# Designing a minibinder against a DUF3168 protein

Our target is a DUF3168 domain-containing protein from Acinetobacter rudis.

Target sequence: MTVLPIFKMIRTNADLLKIFGDRIYDSEAPLETKAPYIVWQIVSGTPYRGIDCAGDTDNLMFQVMIYDTNQLKAMQLREQVRQVLENDCIINNSQINLKDPVTKLHGRGFDANWILER

Starting minibinder: SPLVDRLMAELERIERENADEETVDREGERIYQAIADLSRRLRFARLALRGGDEEAAEEIRDLEEQIAQLEGIAPRLMEFDHEREAAEARRHN

The predicted pose of the binder on its target:
Amino acid sequence: MTVLPIFKMIRTNADLLKIFGDRIYDSEAPLETKAPYIVWQIVSGTPYRGIDCAGDTDNLMFQVMIYDTNQLKAMQLREQVRQVLENDCIINNSQINLKDPVTKLHGRGFDANWILER
Amino acid sequence: SPLVDRLMAELERIERENADEETVDREGERIYQAIADLSRRLRFARLALRGGDEEAAEEIRDLEEQIAQLEGIAPRLMEFDHEREAAEARRHN
Repeated sequence: MTVLPIFKMIRTNADLLKIFGDRIYDSEAPLETKAPYIVWQIVSGTPYRGIDCAGDTDNLMFQVMIYDTNQLKAMQLREQVRQVLENDCIINNSQINLKDPVTKLHGRGFDANWILER
Repeated sequence: SPLVDRLMAELERIERENADEETVDREGERIYQAIADLSRRLRFARLALRGGDEEAAEEIRDLEEQIAQLEGIAPRLMEFDHEREAAEARRHN
């Protein structure tokens, strides 16, 4: 899994580190997590493991969601995260919008693909 | 810039017509999508300048101006949306 690269990429950006701190979660955030926070997850694809993939690339699709108390703030933060990640990922043009019925937070996100050599 | 003028005009219409959440969402996405597109073009123009394409300098200035104008529009939409949410909360109390 490429979990660590996403967490590391976000936290090595000074602005994103200041905004999000440690609040970058794989698959699910704790219920009482303060906004804003990031939830990411692998959506499709399985990385090659134990297979000789010389000359091949892995393509892993993952989703990034930003949650905040205001919809436009969540959009702004999504854009900041997208700009950092698109240096190393192919960002799909999907715009993911939802409102969590329990926390009442606005979720704004995107899908992306990692192109892994070998 | 025609892009900035269109987005400002839509914001003014949203404020005038007291538009709903869905309309605010659409305008917000248009503003931030425009910023994203311009920022991507700006990144490539800066790479071209570093690579010796001196003509990229004018494009950089134009892109920076448009981005700055859009970033000036976004807080106004955020203020409208904040007031819209507060009014909705008062109706449910």

Every structure and outcome you meet here is a model's prediction, not a laboratory measurement.

## 1. L77I and E85M

L77I with E85M is expected to weaken binding. Both sit on the binder's third helix, where Leu77 rests against the target's Leu72, and Glu85 just reaches its Thr69, Asn70 and His106. Isoleucine branches closer to the backbone, and methionine puts a greasy chain beside polar neighbors. Either might fit poorly, but the model cannot place this variant reliably, so we have no new contacts to inspect. The starting design remains the current lead.

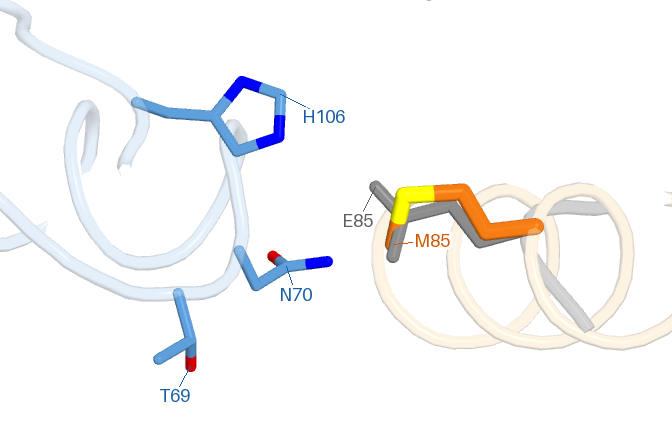
E85M laid onto the earlier design's pose, with the old side chain in gray, the new one in orange, and the target's Thr69, Asn70 and His106 in blue. Each close-up shows one of several predicted models, with close polar atoms joined by dashes; only those that persist from model to model count as bonds in the text.

## 2. G28E and L77E

For the binder carrying G28E and L77E, the predicted association is strongly disfavored relative to the current lead. Gly28, on the binder's second helix, grazes the target's Leu72 and Met75, and binder Leu77 leans on that same Leu72. We are bringing negative charges to a hydrophobic patch, which plausibly costs a good deal, though no dependable pose emerges to confirm it.

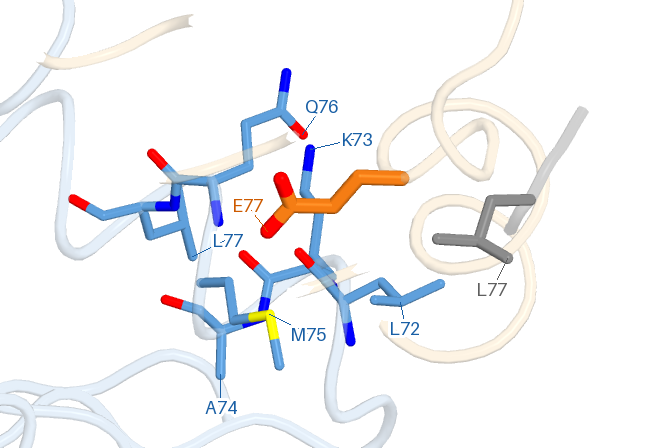
L77E laid onto the earlier design's pose, beside target residues including Leu72, Met75 and Gln76.

## 3. M78A and E85L

My guess, from the prediction, is that M78A with E85L weakens binding. The binder's Met78 also touches the target's Leu72, and alanine probably falls short of it. Leucine at 85 again puts a hydrophobic group near the target's polar Asn70. The placement is uncertain, and we cannot separate the two changes.

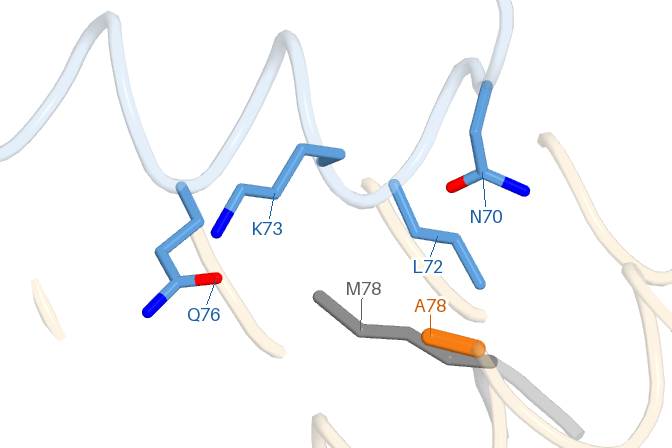
M78A with the target's Asn70, Leu72, Lys73 and Gln76.

## 4. E29R and L77Y

In this binder, E29R with L77Y reduces predicted binding. Glu29, on the second helix, lies against the target's Met75 and Gln95, hydrogen-bonds to that glutamine and forms a salt bridge with its Arg78. Arginine would turn that attraction into repulsion, while tyrosine at 77 may crowd the target's Leu72. Both are inferences, since the model settles on no trustworthy pose.

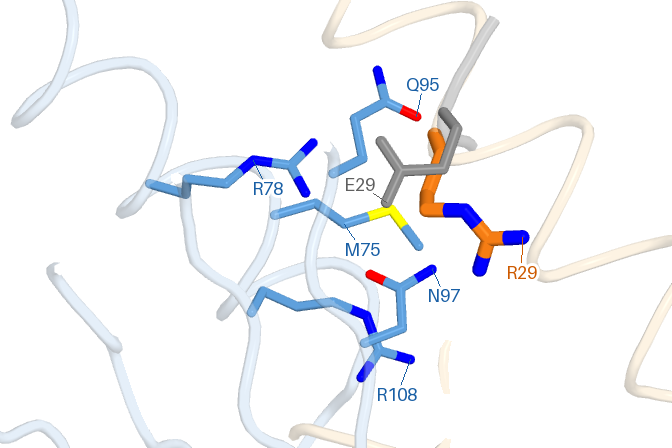
E29R laid onto the earlier design's pose, near the target's Met75, Arg78, Gln95 and Arg108.

## 5. D25H and Y32N

It seems from the model that the variant with D25H and Y32N binds less strongly than the current lead. On the binder's second helix, Asp25 touches the target's Met75 and pairs with its Arg108, while Tyr32 covers its Met75 and Gln76. Histidine gives up the negative charge, and asparagine gives up the broad ring. Without a reliable pose, we cannot tell which loss matters.

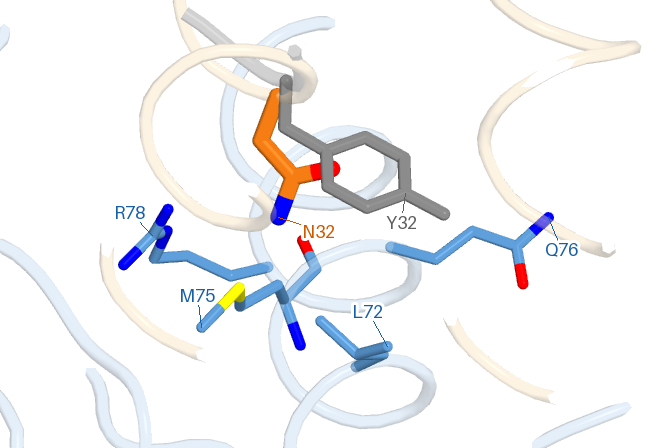
Y32N laid onto the earlier design's pose, with the target's Leu72, Met75, Gln76 and Arg78.

## 6. I35V and L77Y

I35V with L77Y is expected to weaken binding greatly. Tyrosine again replaces the binder leucine that meets the target's Leu72. Ile35, on the second helix, has no lasting target contact here, and valine is a poorer helix former. The variant cannot be placed with confidence, and the old contacts do not explain so large a drop.

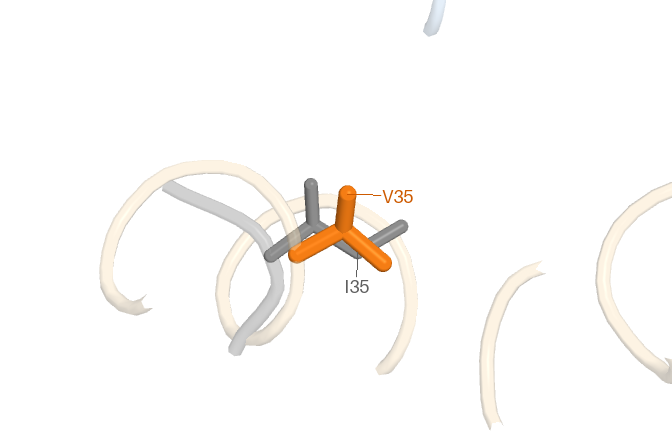
I35V laid onto the earlier design's pose, with no target residue close enough to draw.

## 7. D25G and R43H

For the binder carrying D25G and R43H, the predicted association is strongly favored over the current lead. Look at what these second-helix positions give up. Asp25 had a salt bridge with the target's Arg108, whereas Gly25 only skims its Gln71 and Met75. Arg43 had a salt bridge with the target's Glu86, which His43 only brushes.

Elsewhere, binder Gln33 settles against the target's Gln95, and binder Arg40 gains a hydrogen bond to its Asn93. Binder Glu29 stops leaning on Gln95, and binder Asp81 loses its bond to the target's Gln71. Perhaps smaller side chains let the helix seat better, but the contacts do not fully explain the gain, and neither change can claim it alone. We carry both forward.

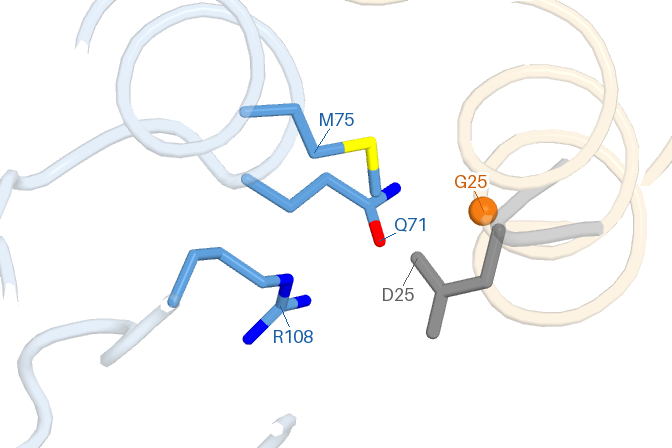
D25G with the target's Gln71, Met75 and Arg108.

## 8. L77Y and D81S

My guess, following the model, is that L77Y with D81S weakens binding sharply. On the binder's third helix, Ser81 keeps the aspartate's hydrogen bond to the target's Asn70 and its contact with Leu72. Tyr77, however, hardly reaches Leu72.

The second helix adjusts too. Its Glu29 trades bonds with the target's Arg78 and Asn97 for one with Gln71, and its Glu21 loses a backbone bond to Gln71. Every variant with L77Y so far has fared worse, so I suspect the ring, although it never comes alone.

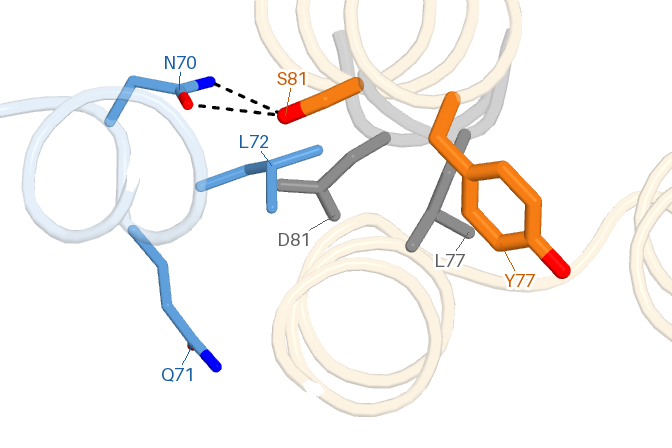
D81S and L77Y with the target's Asn70, Gln71 and Leu72.

## 9. S39N and R40Q

In this binder, S39N with R40Q boosts predicted binding. Both lie on the second helix. Ser39 hydrogen-bonded to the target's Gln83, and Asn39 bonds to its Glu79 instead. Arg40 bonded to the target's Ile91 backbone and Asn93, but sat close to the like charge of its Arg82. Gln40 keeps the backbone bond and rests on Asn93, presumably without that repulsion.

Binder Gln33 and Ala36 also gain hydrogen bonds with Asn93, and binder His43 now lies against the target's Glu86. In exchange, binder Glu29 loses its salt bridge with the target's Arg78, and Gln33 its bond to the target's Gln95. The pair joins D25G and R43H in the current lead.

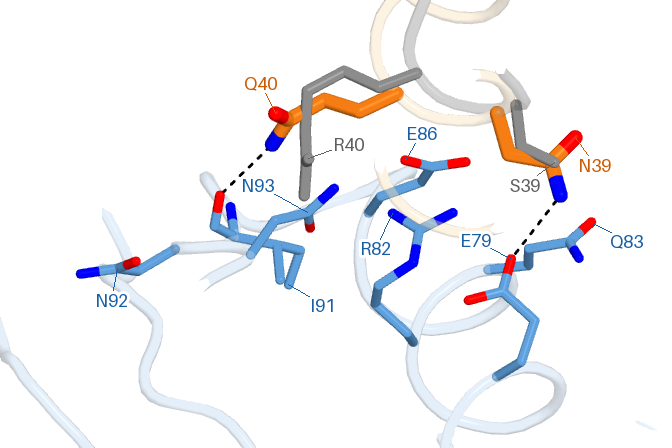
R40Q and S39N among target residues including Glu79, Arg82, Gln83, Ile91 and Asn93.

## 10. Y32W and E71K

It seems from the model that the variant with Y32W and E71K binds about as strongly as the current lead. Binder Trp32 covers the target's Met75 and Gln76, as tyrosine did, and extends to its Glu79, but the backbone bond to its Gln95 disappears. Position 71, on the binder's third helix, makes no steady contact with either charge. Binder Glu29 regains its salt bridge and binder Met78 reaches the target's Lys73, yet gains and losses appear to cancel. We keep the current lead.

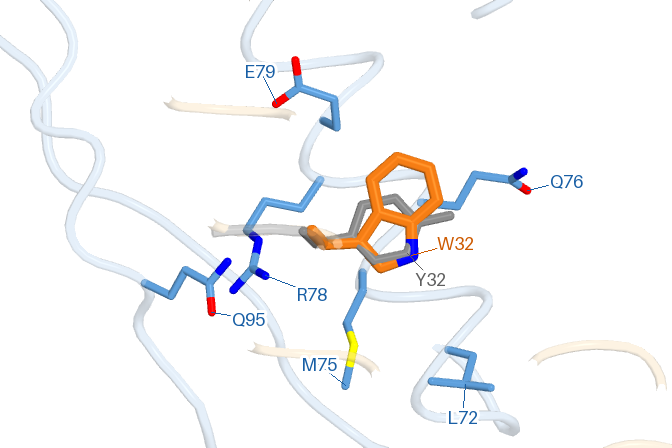
Y32W with the target's Met75, Gln76, Glu79 and Gln95.

## 11. Y32W and R50K

Y32W with R50K is expected to leave binding about as it is. Tryptophan makes the same trade as before, and position 50, on the binder's second helix, stays out of steady contact. Two matching outcomes suggest that position 32 accepts a larger ring without profiting from it, so Tyr32 stays.

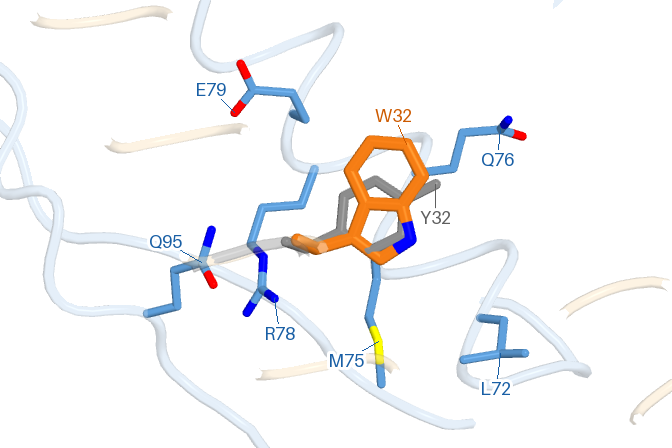
Y32W beside target residues including Leu72, Met75, Gln76 and Glu79.

## 12. Q40V and D81I

For the binder carrying Q40V and D81I, the predicted association is heavily disfavored relative to the current lead. Binder Val40 still touches the target's Asn93 but cannot bond to its Ile91 backbone. Binder Ile81 still touches the target's Leu72 but cannot bond to its Asn70. Binder Gln33 and Ala36 lose their bonds with Asn93 as well. Some new packing appears, including binder His43 against the target's Ile90, but it apparently cannot replace those hydrogen bonds.

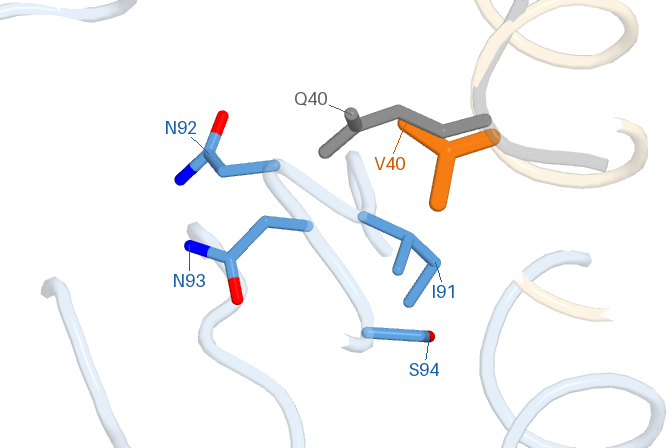
Q40V, with the old binder laid onto the new pose, beside the target's Ile91, Asn92, Asn93 and Ser94.

## 13. D37N and H43K

My guess, from the prediction, is that D37N with H43K weakens binding considerably. On the binder's second helix, Asp37 hydrogen-bonds to the target's Asn93 and His43 rests on its Glu86. Neither replacement holds a steady contact, even though you might expect lysine to seek out a glutamate. Binder Gln33, Ala36 and Gln40 also lose their bonds to the target's loop at Ile91 and Asn93. Glu29 and Gln33 recover older bonds, but losing the grip on that loop probably outweighs them.

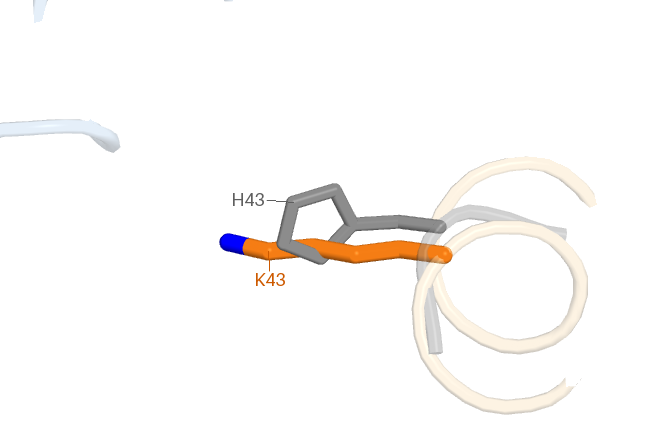
H43K, with the old binder laid onto the new pose and no target residue close enough to draw.

## 14. Y32N and Q33S

In this binder, Y32N with Q33S greatly reduces predicted binding. Binder Asn32 still touches the target's Met75 and bonds to its Glu79, but gives up Gln76 and the backbone bond to Gln95. Binder Ser33 bonds to Gln95 and loses the target's Asn93 backbone. The pose shifts: binder Glu21 finds the target's Lys99 and His106, while binder Ala36 and Asp37 let go of Asn93. I infer that the larger side chains help hold the helix in position.

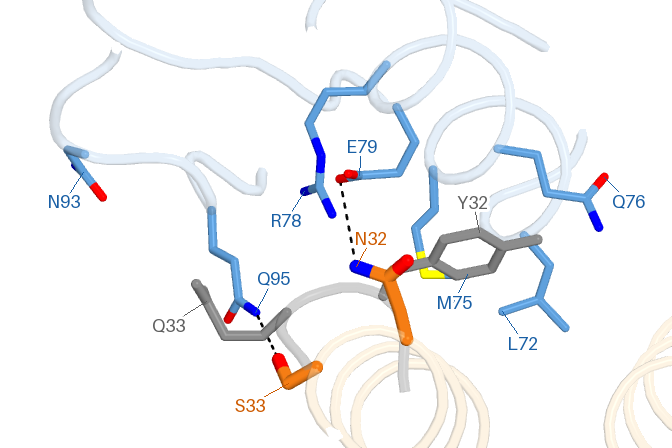
Y32N and Q33S with the target's Met75, Gln76, Glu79, Asn93 and Gln95.

## 15. V24Y and E29W

It seems from the model that the variant with V24Y and E29W binds far less strongly than the current lead. On the binder's second helix, Val24 meets the target's Leu72, and Glu29 lies against its Met75 and Asn97. Two large rings may overfill these spaces, though the pose is too uncertain to show it.

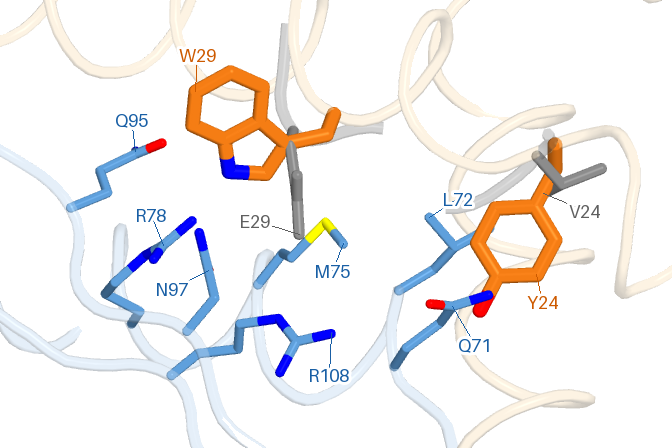
E29W and V24Y laid onto the earlier design's pose, near target residues including Leu72, Met75 and Asn97.

## 16. G28P and I35M

G28P with I35M is expected to weaken binding greatly. Proline replaces the binder glycine beside the target's Leu72 and Met75, and it tends to disrupt a helix. Methionine replaces binder Ile35, which by now rests on the target's Glu79. I suspect the proline, but no reliable pose is found and neither change is tested alone.

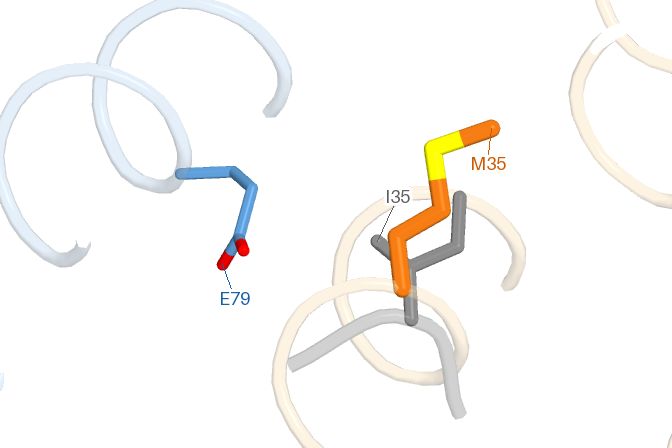
I35M laid onto the earlier design's pose, beside the target's Glu79.

## What this target wants

The best design comes from variant 9 and carries D25G, S39N, R40Q and R43H. It is predicted to bind far better than the start, and the model is confident of its interface.

Final sequence: SPLVDRLMAELERIERENADEETVGREGERIYQAIADLNQRLHFARLALRGGDEEAAEEIRDLEEQIAQLEGIAPRLMEFDHEREAAEARRHN

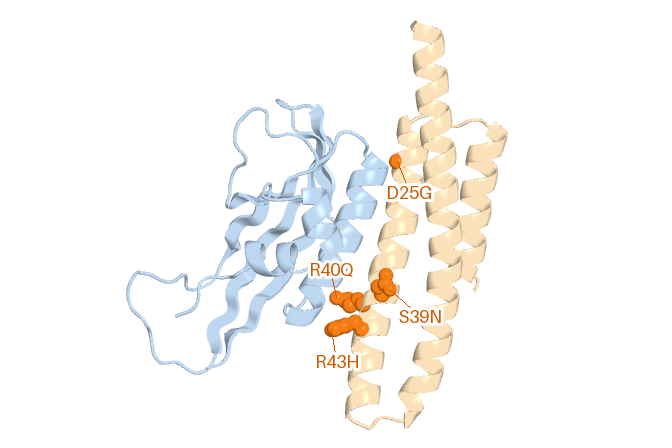
The whole final complex, with the target in pale blue, the binder in pale orange, and the side chains that differ from the start as orange spheres.

Because changes always come in pairs, treat each single-position lesson as an inference. Around the target's Leu72 and Met75, the predictions favor modest hydrophobic side chains at the binder's Val24, Leu77 and Met78, glycine at 25 and 28, and Glu29 left in place. Binder position 32 appears to want an aromatic ring, either tyrosine or tryptophan, over the target's Met75 and Gln76.

Around that patch, they favor hydrogen bonds. The binder's Gln33, Asp37, Gln40 and Ala36 backbone hold the target's loop at Ile91 and Asn93. Binder Ile35 and Asn39 meet the target's Glu79, binder His43 lies on its Glu86, and binder Asp81 and Glu85 bond to its Asn70.

The predictions argue against new charges or extra bulk next to the target's Leu72, proline within the binder's second helix, and hydrophobic replacements for those polar partners. They also caution against long, positive side chains at binder positions 40 and 43, even where a salt bridge looks tempting.